# Shaping a nanobody against a toprim domain-containing protein

How does a binder hold on to a surface where opposite charges and greasy side chains sit side by side? That is the problem posed by our site on a toprim domain-containing protein from Lentilactobacillus hilgardii. Covering a hydrophobic patch is generally favorable, but covering a charge strips away its water, and something has to repay that cost.

Here is the target: MLGEPINIYFFESPIDSLSYLSLNQSLKDSWLVSLEGGNIQKIGVFLENALRELKPKGKVLSSINICFDRDQAGEKFLDQTIRMYEGTKITFTDKRPKPIEGKTKTDWNDILKEEKNRKKNITL

And here is our starting nanobody: EVQLAESGGGLVEPGGSLRLSCAASGRISNILLTGWGRQAPGKQRELVATIYNGGSIDYVDSVKGRFTISRDNAKNTVYLQMNSLKPEDTAVYYCNAEQSPFTPGGDESWGQGTQVTVSS

Computed backbone of the complex, before any changes:
Amino acid sequence: MLGEPINIYFFESPIDSLSYLSLNQSLKDSWLVSLEGGNIQKIGVFLENALRELKPKGKVLSSINICFDRDQAGEKFLDQTIRMYEGTKITFTDKRPKPIEGKTKTDWNDILKEEKNRKKNITL
Amino acid sequence: EVQLAESGGGLVEPGGSLRLSCAASGRISNILLTGWGRQAPGKQRELVATIYNGGSIDYVDSVKGRFTISRDNAKNTVYLQMNSLKPEDTAVYYCNAEQSPFTPGGDESWGQGTQVTVSS
């Protein structure tokens, strides 16, 4: 948790949330939440807790970000999440990792590993 | 658009009780929270009590232990039970509802208000 929950990020695992934070070190006023195995029913609980934190301060959410793995399970979780809130004023930003060439599945830890390999190849 | 109708206000002596009702109608799907605010003469409206869709409840410190917010989803109605009333509770009480987490001013709905007067 990085200050107030102005932005919320949902991940499938804690490792992916830590990888995302490593890649985005300037991140502020954000909650990074792991659902542990795609337990999307907990999204509503964390959204409500965020509203309770912000409402007495006269503040609102800026974004709700879905950072699930880019694979069949992550796609299914994203679709289920969108359907759960269909017809409401709650919207989600797709922040799933970009595909890596040659891989059929990508998580945010894979993106971090690719970035560290790129930096390791840079001459001192 | 959500339409909110408050009722139950009145004149009561210090130490007395009142129960306010807020009936919601119109486009009431996916209300995130419903609550009560109050405005005393010459003062700004202040939050009093909030009930969230998931059942969480918050009170301002000045009413904790005296006021109870509750909800009847079958009637789309939220209640505020006010016990041990004090003269400083005198205000117009307004019901509010919010449907968006992103734009509170543009997506808030308020009722017309109901007067509560606590006087000897």
């Amino acid at each position: 948790m990085l200050g107030e929950p102005i932005n919320i990020y949902f991940f499938e695992s804690p490792i992916d949330s830590l990888s995302y934070l490593s890649l985005n070190q300037s991140l502020k006023d954000s909650w990074l939440v792991s659902l542990e195995g795609g337990n999307i029913q907990k999204i509503g609980v964390f959204l409500e807790n965020a509203l309770r934190e912000l409402k007495p301060k006269g503040k609102v959410l800026s974004s709700i970000n879905i950072c699930f793995d880019r694979d069949q399970a992550g796609e299914k979780f994203l679709d289920q999440t969108i359907r759960m809130y269909e017809g409401t004023k709650i919207t989600f930003t797709d922040k799933r990792p970009k595909p890596i060439e040659g891989k059929t599945k990508t998580d945010w830890n894979d993106i971090l590993k690719e970035e560290k390999n790129r930096k390791k190849n840079i001459t001192l | 658009e959500v339409q909110l109708a408050e009722s139950g206000g009145g004149l009561v002596e210090p130490g007395g009780s009142l129960r306010l009702s807020c009936a919601a109608s119109g486009r009431i799907s996916n209300i995130l929270l419903t609550g009560w605010g109050r405005q005393a003469p010459g003062k700004q409206r202040e939050l009093v009590a909030t009930i969230y869709n998931g059942g969480s409840i918050d009170y301002v410190d000045s009413v904790k232990g005296r006021f109870t917010i509750s909800r009847d989803n079958a009637k789309n109605t939220v209640y505020l039970q006010m016990n041990s009333l004090k003269p400083e509770d005198t205000a117009v009480y307004y019901c509010n509802a919010e449907q968006s987490p992103f734009t509170p001013g543009g997506d808030e709905s308020w009722g017309q208000g109901t007067q509560v007067t606590v006087s000897s």

Numbering is sequential along each chain, with no antibody scheme. A target helix presents E48, L51, R52 and K55, met largely by the binder's CDR2 loop with help from CDR1. Nearby target loops and a strand offer L61, I64, K89 and I90 to CDR3.

All structures and binding effects here are computed, with nothing measured. Each round makes a few swaps in the best design so far, which we call the template.

Round 1. We begin with N30T and P101E, and the variant is predicted to bind far more weakly. In the template, binder N30 only grazes the target, while P101 rests against target L61 and I90 and shares a backbone hydrogen bond with L61. A carboxylate probably suits that greasy spot poorly, but the variant cannot be placed reliably enough to tell.

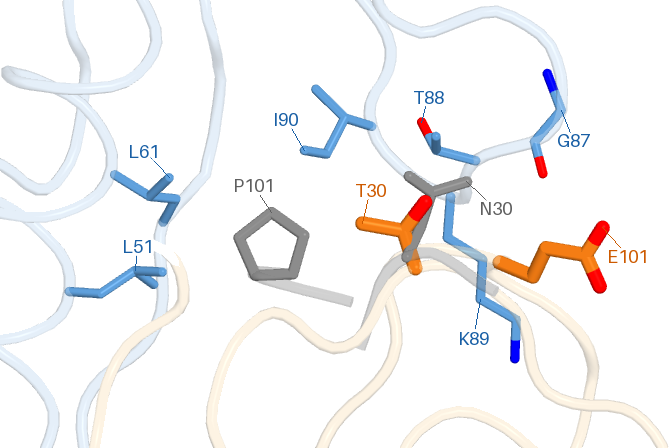
N30T and P101E laid onto the earlier pose near target L61, T88 and I90, with old side chains gray, new ones orange and target residues blue. In every panel, a dashed line is a polar contact in that particular model; the text counts only contacts that most of the models share.

Round 2. With L33I and Y52R, predicted binding is sharply reduced. Binder L33 normally leans on target K55, and binder Y52 lies across target E48, L51 and R52. No dependable arrangement emerges for the variant. Plausibly, an arginine replaces that ring badly beside the target's own positive charges.

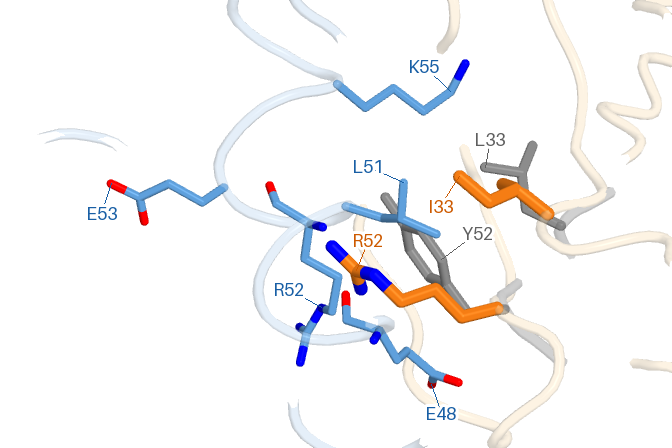
Y52R and L33I laid onto the earlier pose, with target E48, L51, R52 and K55.

Round 3. S56R and T103S give a design predicted to bind better. Binder S56 hydrogen-bonds to target E48 and R52; the arginine bonds to target N49 instead and lies along R52 despite their like charges. Binder position 103 just brushes target V60 either way, and binder D107 loses its salt bridge to target K89. These contacts do not clearly explain the gain. Both swaps enter the template.

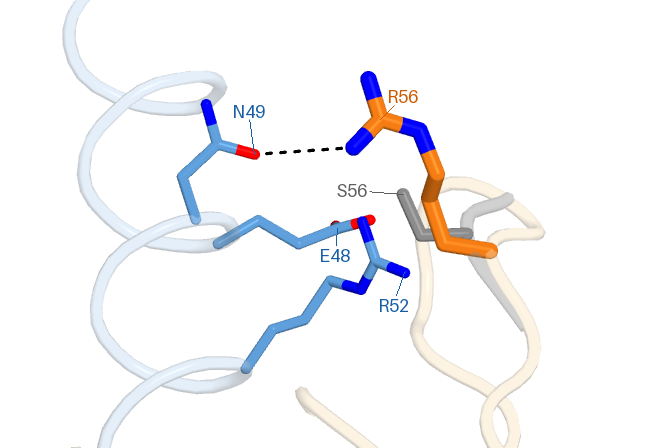
S56R beside target E48, N49 and R52.

Round 4. Next come Y52E, F102Y and S103T, together predicted to bind much worse. We have only the old contacts to go on. Glutamate would replace a ring with a negative charge near target E48. Binder F102 nestles among target L61, I64 and I90, where an added hydroxyl may be hard to bury. Either could be responsible.

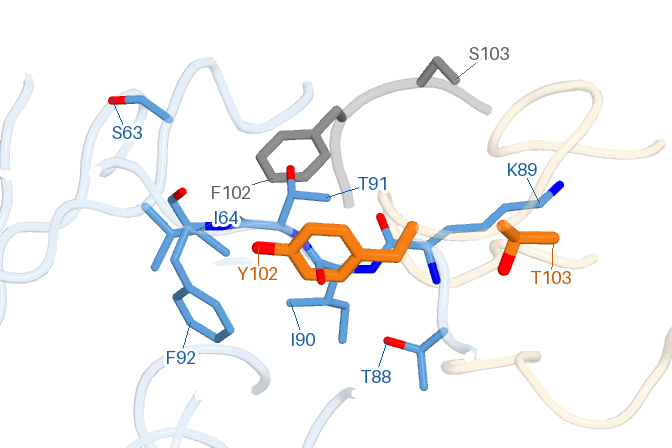
F102Y and S103T laid onto the earlier pose, near target S63, I64, I90 and T91.

Round 5. Pairing G54R with Q99D reduces predicted binding. Binder R54 trades glycine's backbone hydrogen bond to target E48 for a salt bridge, and reaches target Q41 and G44. Binder D99 forms a salt bridge with target K89, which glutamine hardly touches. Yet binder Y52 comes away from target L51 and R52, a loss that may outweigh the new charge pairs.

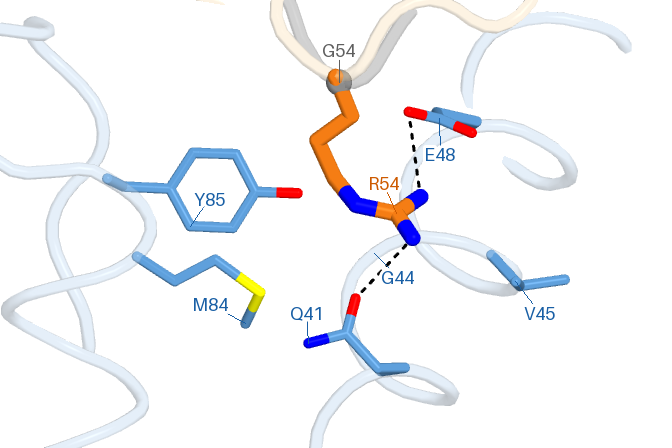
G54R near target Q41, G44 and E48, with the old binder laid onto the new pose.

Round 6. The variant carrying N30V and D58N is predicted to bind far more weakly. In the template, binder N30 sits against target T88, and binder D58 forms a salt bridge with target R52. The new complex is too uncertain to read, but asparagine lacks the charge for that bridge, which is one likely cost.

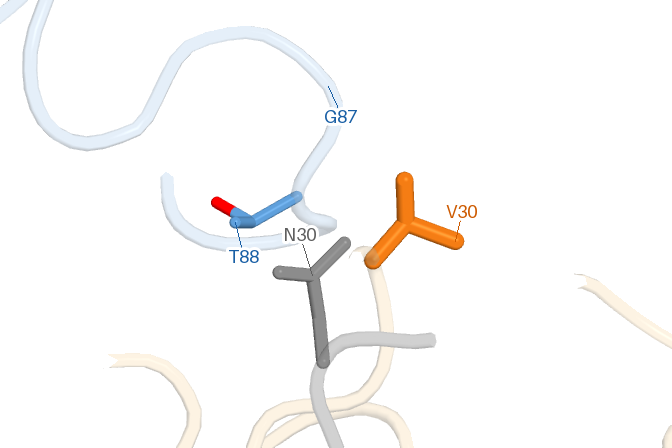
N30V next to target G87 and T88.

Round 7. Now we take N53P with Q99D, and predicted binding is greatly reduced. The original residues only skim target E48 and K89, respectively, and the variant has no trustworthy placement. Proline restricts a loop's backbone, but the contacts leave this result unexplained.

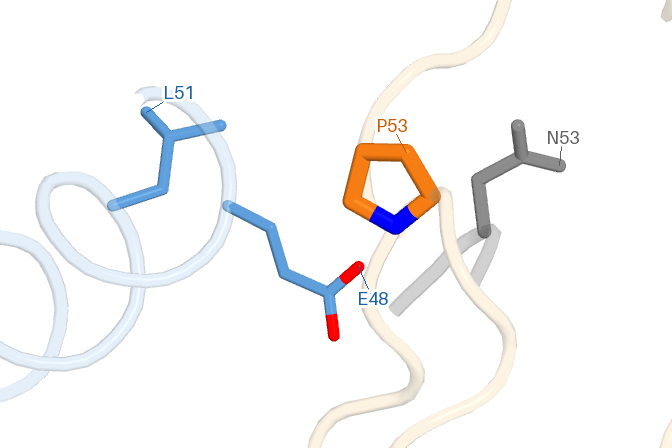
N53P with target E48 and L51.

Round 8. After N30S and G54V, the nanobody is predicted to bind much worse. Serine shortens the side chain touching target T88, and valine puts a branched group where glycine's backbone bonds to target E48. Branching so near the backbone may strain CDR2, though we have no reliable structure to check.

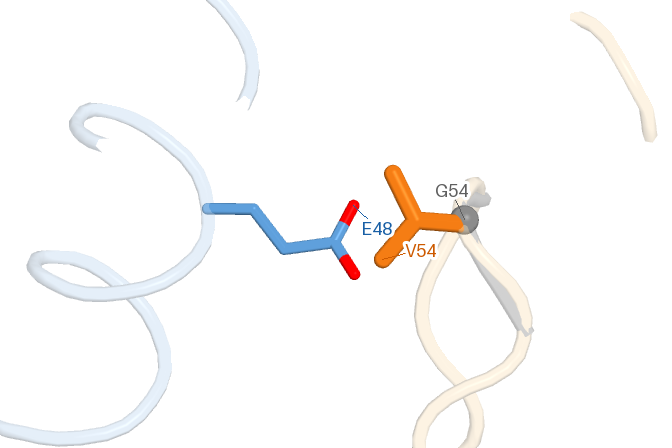
G54V laid onto the earlier pose beside target E48.

Round 9. G54D and E98Q leave predicted binding reduced. Binder D54 loses glycine's hydrogen bond and brings a negative charge up to target E48. At binder position 98, a salt bridge to target K55 becomes a hydrogen bond. Both changes look electrostatically costly, and new bridges from binder D107 and E108 to the target's lysines apparently do not compensate.

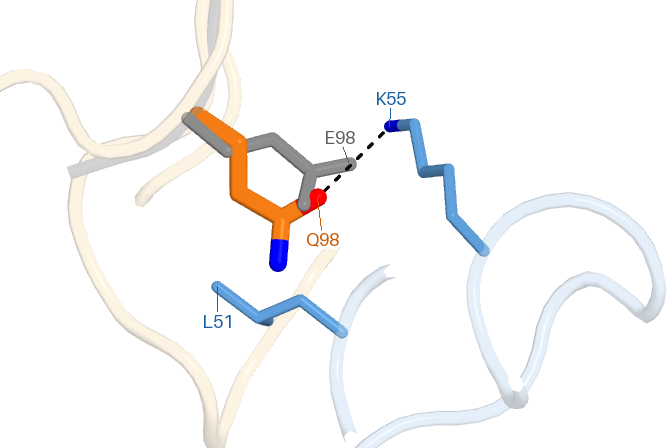
E98Q near target L51 and K55.

Round 10. The combination of L33F, G55A and I57Q is predicted to bind far more weakly. Binder F33 meets target E48 and L51, where leucine meets K55, while positions 55 and 57 lose their faint contacts. The whole binder shifts, and its framework L47 also leaves target K55. The larger ring may be levering it out of place.

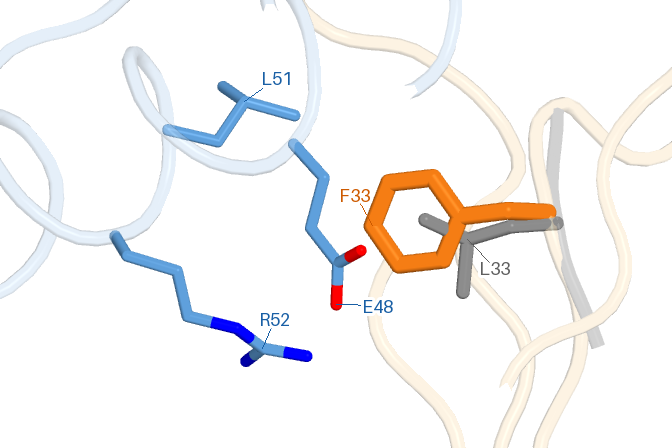
L33F by target E48, L51 and R52, with the old binder laid onto the new pose.

Round 11. With N53P, G54R and E108D, predicted binding is improved. Binder P53 gains contact with target L51. Binder R54 lies along target G44, V45 and E48, this time keeping the backbone bond to E48, while position 108 goes from marginal contact to nothing steady. Both CDR2 swaps appear in earlier losing rounds, so their effect seems to depend on their companions. The template takes all three.

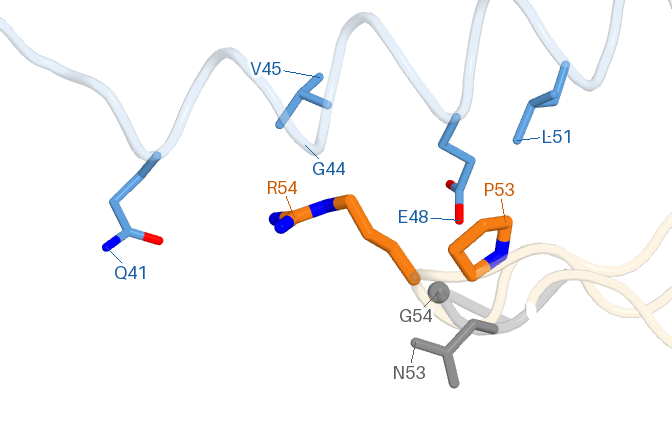
G54R and N53P with target G44, V45, E48 and L51.

Round 12. Y52F plus D58G is predicted to bind far worse. Phenylalanine keeps the tyrosine's contacts except target K55, but glycine gives up the salt bridge to target R52, and binder P53 slips off target L51. As in round 6, suspicion falls on the missing aspartate, although neither round isolates it.

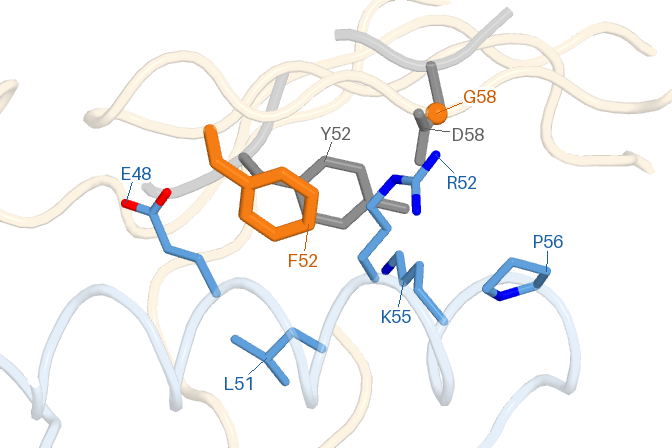
Y52F and D58G facing target E48, L51, R52 and K55.

Round 13. Swapping in R54T and D58L greatly reduces predicted binding. No convincing complex results. Threonine probably cannot match arginine's reach along target G44, V45 and E48, and leucine offers no countercharge to target R52.

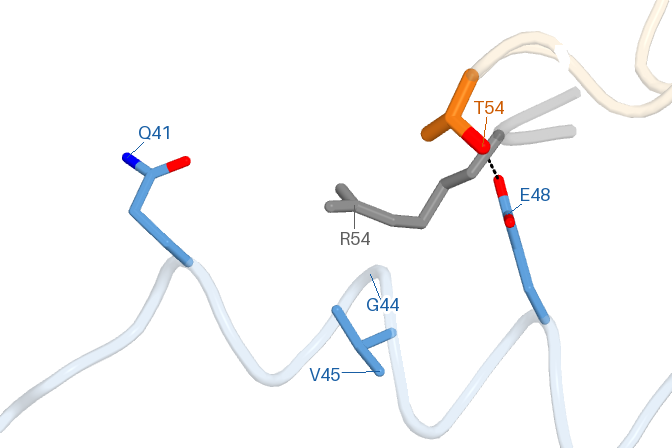
R54T near target Q41, G44, V45 and E48.

Round 14. The design with P53S and P101I is predicted to bind much more weakly. Serine loses proline's contact with target L51. Isoleucine keeps the backbone bond to target L61 but touches target L51 in place of I90, and binder Y52 loses target L51 and K55. Removing both prolines may loosen the loops as well as disturb their packing.

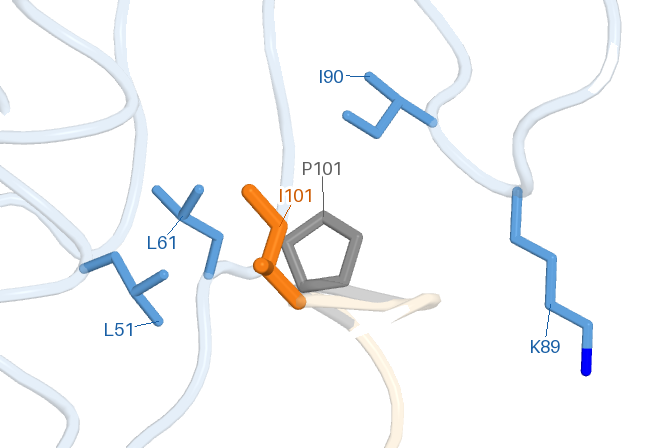
P101I among target L51, L61, K89 and I90.

Round 15. P53F and Q99D yield a nanobody predicted to bind more tightly. Where proline touches only target L51, phenylalanine spreads over target G44, L47, E48 and L51. Binder D99 turns a glancing contact with target K89 into a salt bridge. Since Q99D also appears in two losing rounds, the ring is a tempting explanation, but we cannot separate the two. Both swaps join the template.

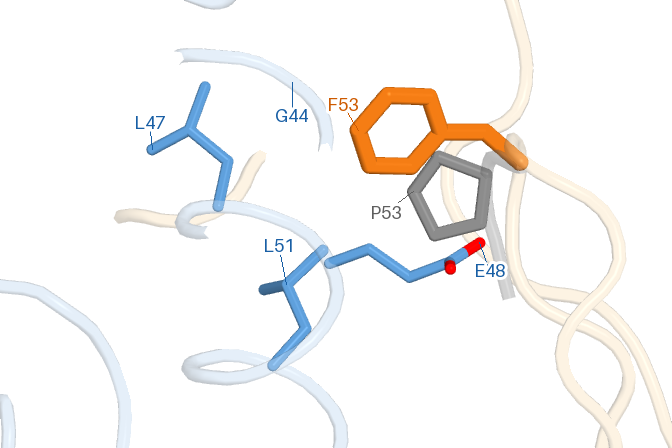
P53F with target G44, L47, E48 and L51.

Round 16. For L32E, G55N and F102V, predicted binding is reduced. Binder E32 gives up leucine's contacts with target L51 and I90, and N55 loses glycine's backbone bond to target E48. Binder V102 still reaches target L61 and I64, but no longer S62, S63, I90 or T91. Each swap removes something, so the cost may be shared.

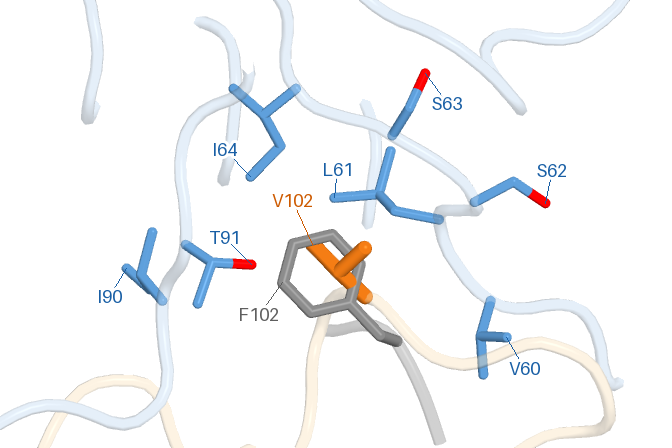
F102V amid target L61, S62, S63, I64, I90 and T91.

Our best design is therefore the template from round 15, predicted to bind far better than the start. Relative to that start, it carries N53F, G54R, S56R, Q99D, T103S and E108D.

Its sequence is: EVQLAESGGGLVEPGGSLRLSCAASGRISNILLTGWGRQAPGKQRELVATIYFRGRIDYVDSVKGRFTISRDNAKNTVYLQMNSLKPEDTAVYYCNAEDSPFSPGGDDSWGQGTQVTVSS

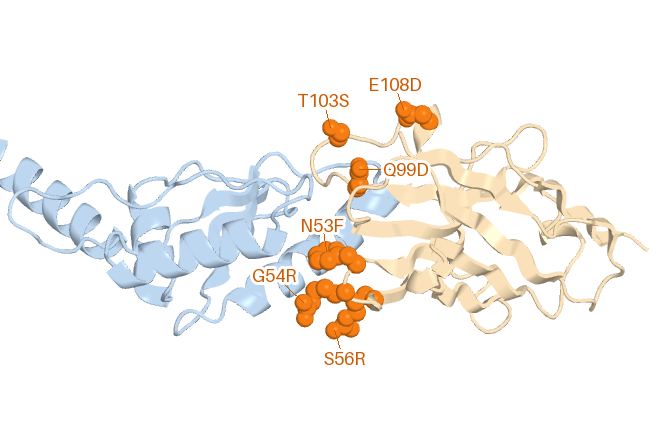
The whole final complex, with the target pale blue, the binder pale orange and side chains that differ from the start as orange spheres.

So what does this target want? Because the swaps come in groups, preferences at single positions remain inferences. Along the target helix, the predictions favor aromatic rings at binder positions 52 and 53, covering target L51 and its neighbors, with leucines at 32 and 33 alongside. They favor long arginines at binder 54 and 56, in a loop whose backbone still hydrogen-bonds to target E48. At the hydrophobic patch of target L61, I64 and I90, they favor proline at binder 101 and phenylalanine at 102.

Around that packing, the favored design answers positive charges with acids: binder D58 for target R52, binder E98 for target K55, and binder D99 for target K89. It also keeps binder N30, since every variant replacing it is predicted to bind far worse.

The predictions argue against charges at binder 32, 52 or 101, an acid or a short branched residue at 54, extra bulk at 33, and removing the acid at 58. Nor do they reward new salt bridges when existing packing is lost. They favor a binder that covers the greasy patches and pairs the surrounding charges without disturbing that cover.